The starting design is an 87-residue minibinder against a MIR domain-containing protein from Glomeromycetes. All structures and binding effects described here, however plausible, are computed rather than measured.

Target sequence: MGEQDQRVFAHADLPAVNDKLSITLRLKIHKLSHWPIIFHKGTEFSSIRTPILQLVSNKSALHARFSGNWNSNVGIDVPDDGLLLNKWYHIAYTISDPEKRLDLYLDGEWIGFYGISNVKVQKVVFNDGPLHIGRSENNLGINGEISNFRYFNWRLSPEEVIEDYFNESQKKPIVYGSKITLAHVSTGRYLSTKGIKYDLGRDDQHYMVICGGQEIDLKNDVWTIIGANGESIKEGDPVSLNNIIGFKHQATGCYLNSHGTSYERATPITKQQQVTMCSDRDSNNDWVIRRYNSTTSYDIGHLMNGDIISLFHIKTNKPALYSNAILLGDGSQEVSCYGDGSDKNNKWRIELIN

Starting binder sequence: DDDDDDDNKRQKGWNFGAGTVELTYNEKTKELEITLRIKPDASERSVRRIRRQARRLADEFLREEVDDDDDDIRIRWIILRDSDDDN

The two are predicted to dock like this:
Amino acid sequence: MGEQDQRVFAHADLPAVNDKLSITLRLKIHKLSHWPIIFHKGTEFSSIRTPILQLVSNKSALHARFSGNWNSNVGIDVPDDGLLLNKWYHIAYTISDPEKRLDLYLDGEWIGFYGISNVKVQKVVFNDGPLHIGRSENNLGINGEISNFRYFNWRLSPEEVIEDYFNESQKKPIVYGSKITLAHVSTGRYLSTKGIKYDLGRDDQHYMVICGGQEIDLKNDVWTIIGANGESIKEGDPVSLNNIIGFKHQATGCYLNSHGTSYERATPITKQQQVTMCSDRDSNNDWVIRRYNSTTSYDIGHLMNGDIISLFHIKTNKPALYSNAILLGDGSQEVSCYGDGSDKNNKWRIELIN
Amino acid sequence: DDDDDDDNKRQKGWNFGAGTVELTYNEKTKELEITLRIKPDASERSVRRIRRQARRLADEFLREEVDDDDDDIRIRWIILRDSDDDN
Repeated sequence: MGEQDQRVFAHADLPAVNDKLSITLRLKIHKLSHWPIIFHKGTEFSSIRTPILQLVSNKSALHARFSGNWNSNVGIDVPDDGLLLNKWYHIAYTISDPEKRLDLYLDGEWIGFYGISNVKVQKVVFNDGPLHIGRSENNLGINGEISNFRYFNWRLSPEEVIEDYFNESQKKPIVYGSKITLAHVSTGRYLSTKGIKYDLGRDDQHYMVICGGQEIDLKNDVWTIIGANGESIKEGDPVSLNNIIGFKHQATGCYLNSHGTSYERATPITKQQQVTMCSDRDSNNDWVIRRYNSTTSYDIGHLMNGDIISLFHIKTNKPALYSNAILLGDGSQEVSCYGDGSDKNNKWRIELIN
Repeated sequence: DDDDDDDNKRQKGWNFGAGTVELTYNEKTKELEITLRIKPDASERSVRRIRRQARRLADEFLREEVDDDDDDIRIRWIILRDSDDDN
């Protein structure tokens, strides 16, 4: 959202707030600036700023604040792993006097809180000033875009935050046969290929799998969910978490694949386990799918549109699909198997193509 | 010790996936409590990262949130490994 695209809502036009509220939105940052405002409710004539969200000056780190009756400016800053530029993120901000806390979420994941320690005396202070989106009354806003801004007069539960993250409609299950994308959460880039082969000194063709751009490439970013090698599945059946599944590249019919690192088989930069796609259908195409941070999971639910997941390569003892902000010479992002699924770079968002 | 300890505390917390960091500052006693809650399946690399972040966050908290100068502040570390507690 540019400086001229702000929106302002009078207090009377918002849902009535007694003692708690929540805000959700989608945010893309184009350029860093000095303490930019994402949203602010209040006036320049009052220090009461509940709620307010900014970025830290010259960083893309969230600076979430509110006013209490003891201090008009309290809250939490997210650590230095700031948001990447030119990438869409979902943000949820919840503030509640009854629960005595502010909570912050990023892409459905709880990332921090500020707690009010004196529950009998210290209270969250709300105001009757206007809500500004994309700036404050007297300051320039972010250099970026805000969409799907929502204002609630209750505290969203973690489950409600996740539901808002995927949309107001009921989450759709991802089923066998679904066409999907896999976005690397930390970088916003989509799992893809450019048709480049690994030179493995073998007869079979193994194409390098990479993360491409931050916008979907319908030719190269689309994969079809299939069953494990040798497994009989019915298309349309929901996919259970912790299942072994496969991914077929829609445009080429090749299978997402990995293999051991013997015989100089390593990724170009990090020298980690290669991820390829190939036409051979075998057990090297088999992946365990789990929700992020669920390594021993009793999570018996189904895979849903927009889930944050990790993929573990079964045949090579379950290293997780991995990428980072390291670019190859052609501008694509390196993909490997590395880690146990707990690293932020093992996080992937799986979404239906519609 | 049981009737006024909660009256002057400030808290912050962060979720790093493999564990959480909580800072609790009691303005009355001038004590900063740093609590790490580490998930049972966290790798040693993740634990080291969380400890480094906790140190950085505590230093930042003391610079930003504490009115008094640094010489009188007591710092206490609490590290919990099995996350049977609430979050």

The binder's first strand pairs with a target strand, its Gln11, Gly13 and Asn15 forming backbone hydrogen bonds with target Gly115, Phe113 and Ile111. Alongside, binder Trp14, Phe16 and Leu57 gather around target Pro79. Each mutant carries substitutions in the binder and is compared with its parent, the best design so far.

## Mutant 1: p.Lys9Thr

Lys9, early in the first strand, has a backbone hydrogen bond to target Ser117. With threonine here, predicted binding is essentially unchanged, and the parent is retained. The bond persists, probably because it does not depend on the lysine side chain.

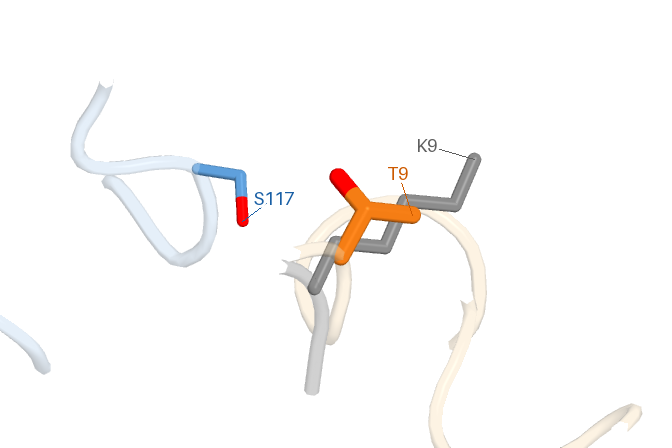
Close-up of p.Lys9Thr beside target Ser117, with the old side chain gray, the new one orange and target residues blue. Dashes in these pictures mark polar contacts in a single prediction; the text follows the consensus of the predictions, so the two can differ.

## Mutant 2: p.Asp6Gly/p.Gln11His/p.Lys39Glu

Asp6 grazes target Ser117 and Asn118, Gln11 rests on target Phe113 while pairing with Gly115, and Lys39 lies in a loop without lasting target contact. Predicted binding is weaker, and the mutant is set aside. No reliable pose emerges, so contacts cannot show which substitution is responsible.

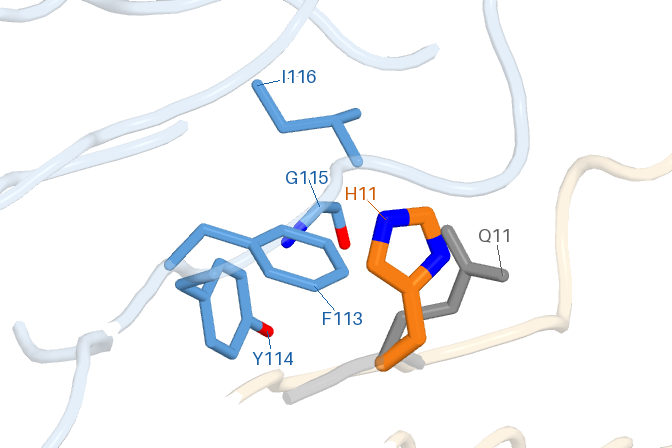
The p.Gln11His substitution, overlaid on the parent's pose, with target Phe113 to Ile116.

## Mutant 3: p.Glu60Asn

Glu60, in the first helix, has no consistent partner on the target. Asparagine leaves predicted binding about the same, so the parent stands. It too finds no partner, which may explain why removing the charge matters little.

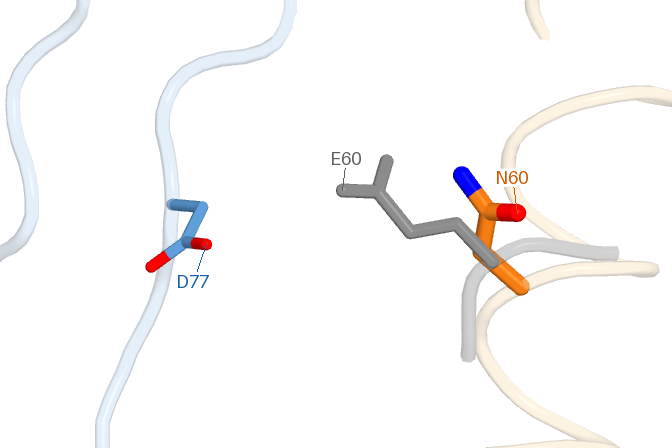
The p.Glu60Asn substitution with target Asp77.

## Mutant 4: p.Lys12Leu/p.Gly13Asp/p.Phe16Leu

Lys12 lies against target Tyr114 and hydrogen-bonds to the backbone of target Gly75, close to the like-charged Arg65. Binder Gly13 pairs with target Phe113, and binder Phe16 touches target Pro79. Together the substitutions make predicted binding much weaker, and they are dropped. The mutant cannot be placed with confidence. Aspartate might crowd the paired strands where glycine fitted, but no substitution is tested alone.

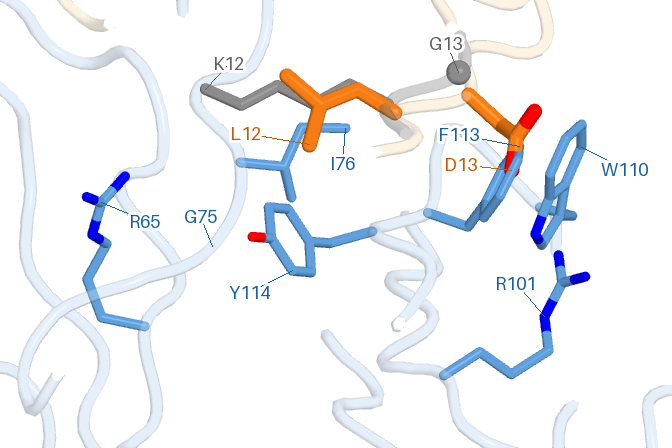
The p.Lys12Leu/p.Gly13Asp substitutions on the parent's pose, with target residues including Arg65, Gly75, Phe113 and Tyr114.

## Mutant 5: p.Asp5Glu/p.Asp7Tyr/p.Trp14Phe

In the N-terminal loop, Asp5 makes no lasting contact and Asp7 leans on target Asn118. Binder Trp14 covers target Ile76 and Pro79 and hydrogen-bonds to the backbone of target Asp77. Predicted binding is stronger, and this mutant becomes the parent.

Glu5 remains free, Tyr7 still meets target Asn118, and Phe14 keeps the nonpolar contacts without the hydrogen bond. The pose shifts, letting binder Glu65 touch and hydrogen-bond to target Tyr114. The smaller ring may seat more easily, although the gain belongs to the substitutions as a set.

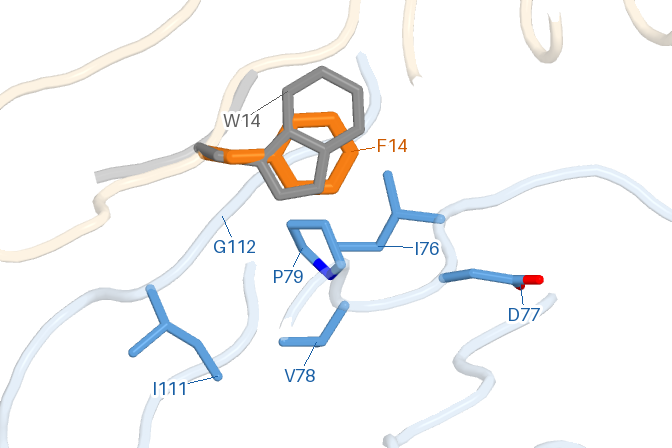
The p.Trp14Phe substitution with target Ile76 to Pro79, Ile111 and Gly112.

## Mutant 6: p.Glu60Arg

In the new parent, Glu60 sits near target Asp77, another negative charge. Reversing the binder's charge gives weaker predicted binding, and the substitution is not kept. Arg60 does form a salt bridge with target Asp77, so the contacts leave the loss unexplained.

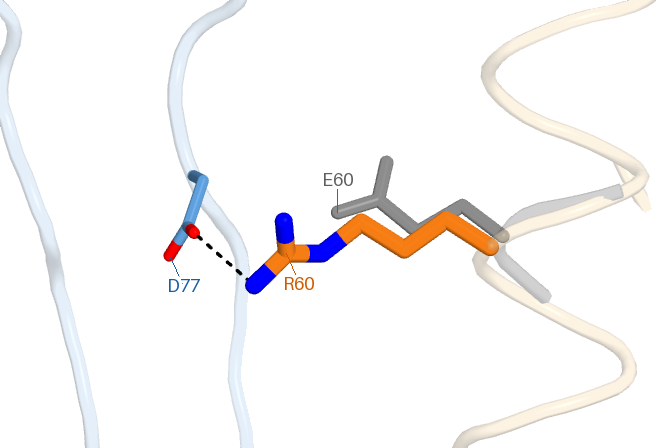
The p.Glu60Arg substitution and target Asp77, with the parent overlaid on the new pose.

## Mutant 7: p.Arg10Val

Arg10, in the first strand, only brushes target Tyr114 and Gly115. With valine, predicted binding is stronger, and the substitution is carried forward. Val10 nestles against target Tyr114 and Ile116, while binder Glu65 loses its hold on that tyrosine. A β-branched, nonpolar side chain probably suits both the strand conformation and this hydrophobic surface.

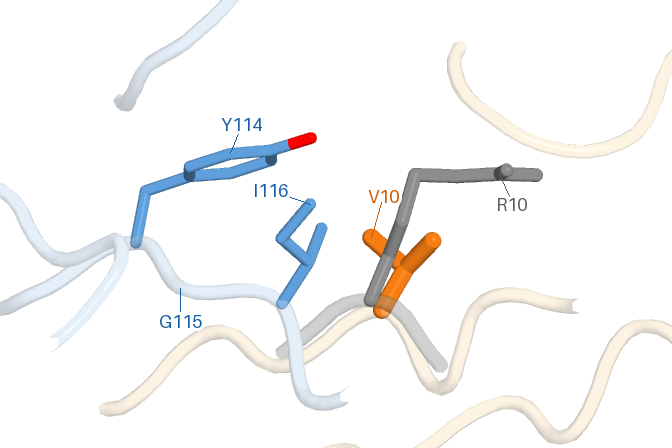
The p.Arg10Val substitution with target Tyr114, Gly115 and Ile116, the parent overlaid on the new pose.

## Mutant 8: p.Tyr7Trp/p.Glu60Ile/p.Glu65Pro

Tyr7 has a backbone hydrogen bond to target Asn118, Glu60 remains near target Asp77, and Glu65 skims target Tyr114. Predicted binding is far weaker, and the parent stays.

Trp7 scarcely reaches target Asn118, and neither Ile60 nor Pro65 makes steady contact. Binder Lys9 gains a backbone hydrogen bond to target Ser117, but binder Lys12 loses its bond to target Gly75. Proline, lacking a backbone NH, may disturb the helix, though its effect is not isolated.

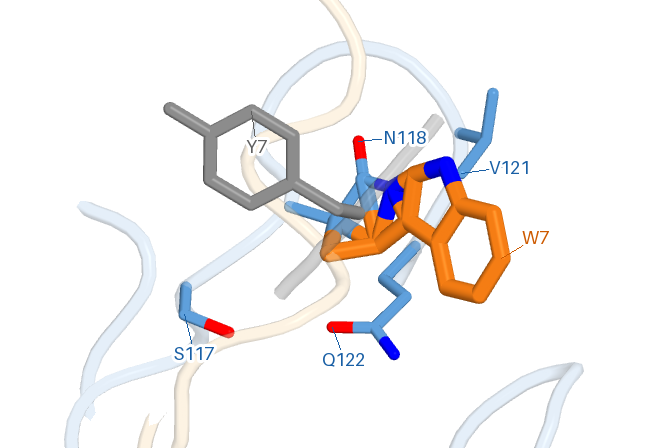
The p.Tyr7Trp substitution with target Ser117, Asn118, Val121 and Gln122.

## Mutant 9: p.Glu5Asp/p.Asn15Trp/p.Phe16Met

In this parent, Glu5 has a backbone hydrogen bond to target Asn118 and a salt bridge with target Lys120. Binder Asn15 touches and hydrogen-bonds to target Trp110 and Ile111, and binder Phe16 meets target Pro79. The combination yields much weaker predicted binding and is discarded. Its pose is uncertain. Tryptophan may be too bulky for the site asparagine occupied, but the other substitutions could also contribute.

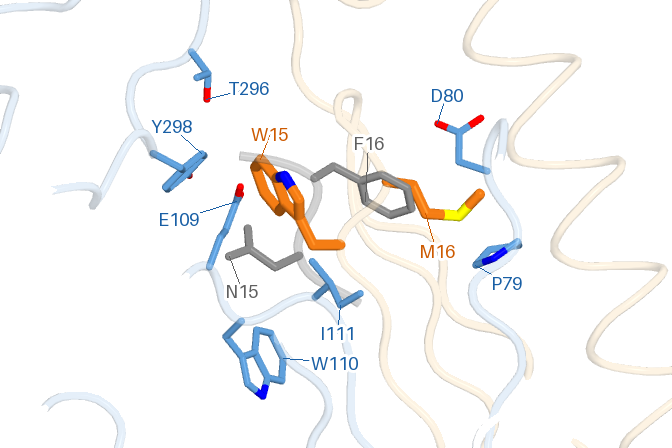
The p.Asn15Trp/p.Phe16Met substitutions with target residues including Pro79, Trp110 and Ile111.

## Mutant 10: p.Asn8Leu/p.Lys9Thr

Loop residue Asn8 makes only glancing contact with target Ser117, Asn118 and Gln122, while binder Lys9 pairs backbone to backbone with target Ser117. Predicted binding is stronger, making this mutant the parent.

Leu8 settles against target Trp70 and Gln122. Binder Thr9 preserves the pairing and adds a hydrogen bond to target Asn118. Because p.Lys9Thr alone changed little, leucine covering the tryptophan ring is the likelier cause. That earlier test used a different parent, however, so threonine may help here.

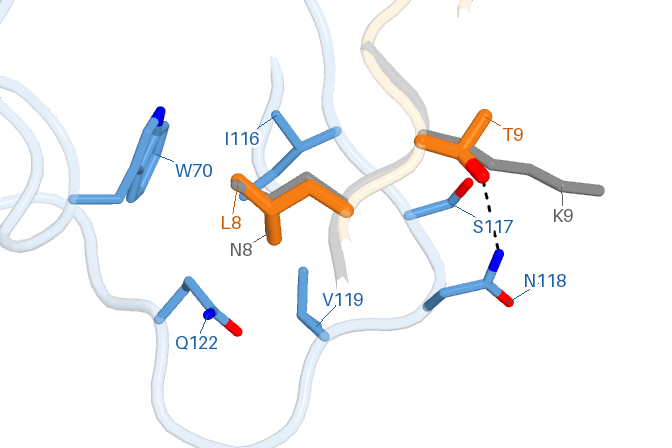
The p.Asn8Leu/p.Lys9Thr substitutions with target residues including Trp70, Ser117, Asn118 and Gln122.

## Mutant 11: p.Gln53Ile

Gln53 reaches from the helix to target Pro79. Isoleucine makes no appreciable difference to predicted binding and is not adopted. It touches the same proline, and binder Tyr7 gains a hydrogen bond to target Asn118. Either side chain apparently supplies enough surface for the proline contact.

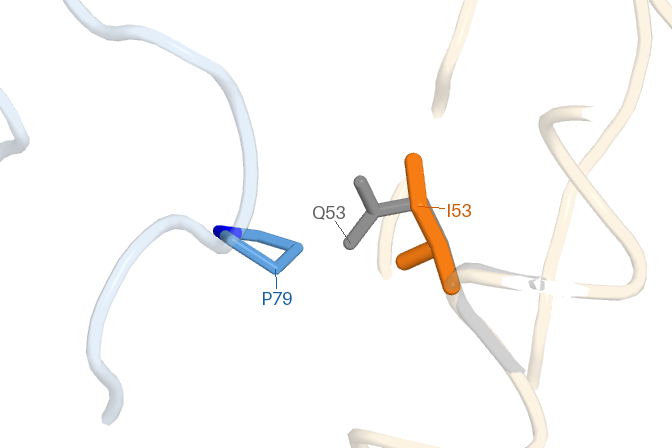
The p.Gln53Ile substitution and target Pro79, with the parent overlaid on the new pose.

## Mutant 12: p.Gln11Glu

Gln11 lies across target Phe113 and pairs with target Gly115. Predicted binding holds about level with glutamate, and the parent is kept. Both contacts survive, suggesting that a side chain of similar shape serves here even when charged.

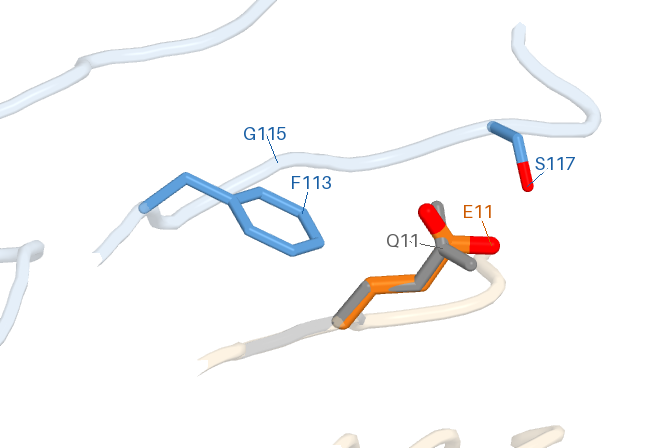
The p.Gln11Glu substitution with target Phe113, Gly115 and Ser117, the parent overlaid on the new pose.

## Mutant 13: p.Phe14Asn

Phe14 sits against target Ile76 and Pro79. With asparagine, predicted binding becomes far weaker, so phenylalanine remains. No dependable pose is found. A small polar amide is probably a poor replacement for a ring covering this hydrophobic patch.

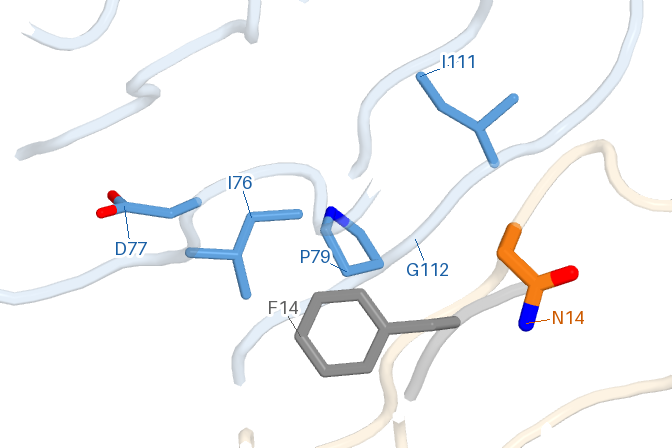
The p.Phe14Asn substitution on the parent's pose, with target residues including Ile76, Pro79 and Ile111.

## Mutant 14: p.Phe14Met

Methionine now replaces the same ring over target Ile76 and Pro79. Predicted binding is weaker, and the parent is retained. Met14 contacts target Val78 instead. Binder Phe16 leaves target Pro79 and binder Glu64 loses its salt bridge with target Arg65, although binder Glu22 regains contact with target Phe113. A flexible nonpolar chain seems to substitute only partly for an aromatic ring.

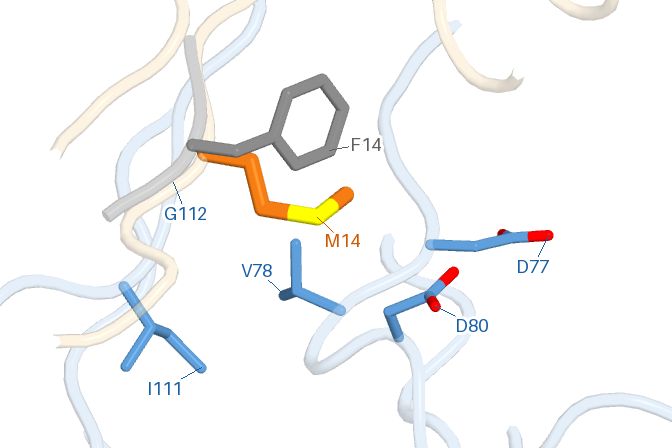
The p.Phe14Met substitution with target residues including Asp77, Val78 and Asp80, the parent overlaid on the new pose.

## The resulting design

The best design overall is mutant 10, which differs from the start by p.Asp5Glu/p.Asp7Tyr/p.Asn8Leu/p.Lys9Thr/p.Arg10Val/p.Trp14Phe. Its predicted binding is far stronger than that of the starting design, and its interface is modelled with confidence.

Final binder sequence: DDDDEDYLTVQKGFNFGAGTVELTYNEKTKELEITLRIKPDASERSVRRIRRQARRLADEFLREEVDDDDDDIRIRWIILRDSDDDN

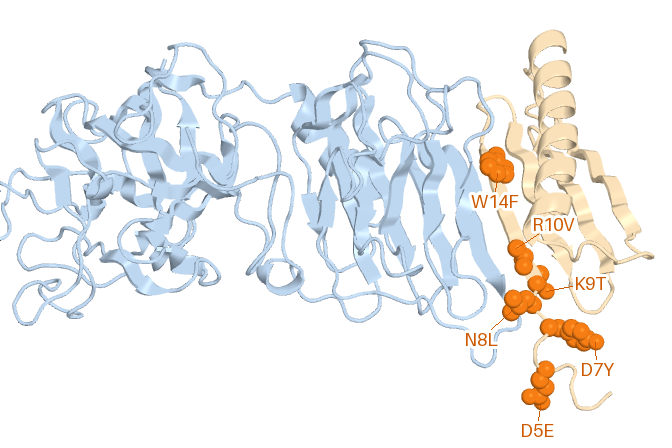
The final complex, with the target pale blue, the binder pale orange and side chains that differ from the start as orange spheres.

The predictions favor a binder strand whose positions 9, 11, 13 and 15 pair with the backbone of target Ser117, Gly115, Phe113 and Ile111. They also favor nonpolar side chains along it: an aromatic ring at 14 over target Ile76 and Pro79, valine at 10 against target Tyr114, and probably leucine at 8 on target Trp70. Binder Phe16, Gln53 and Leu57 surround target Pro79, while binder Arg49 and Glu64 form salt bridges with target Asp80 and Arg65. Glutamate at 11 and isoleucine at 53 are tolerated.

The predictions disfavor a small polar or flexible side chain at 14, and arginine at 60 despite its salt bridge. On the less certain evidence of combined substitutions, they also favor keeping binder Lys12, Gly13, Asn15 and Phe16, and avoiding proline in the helix.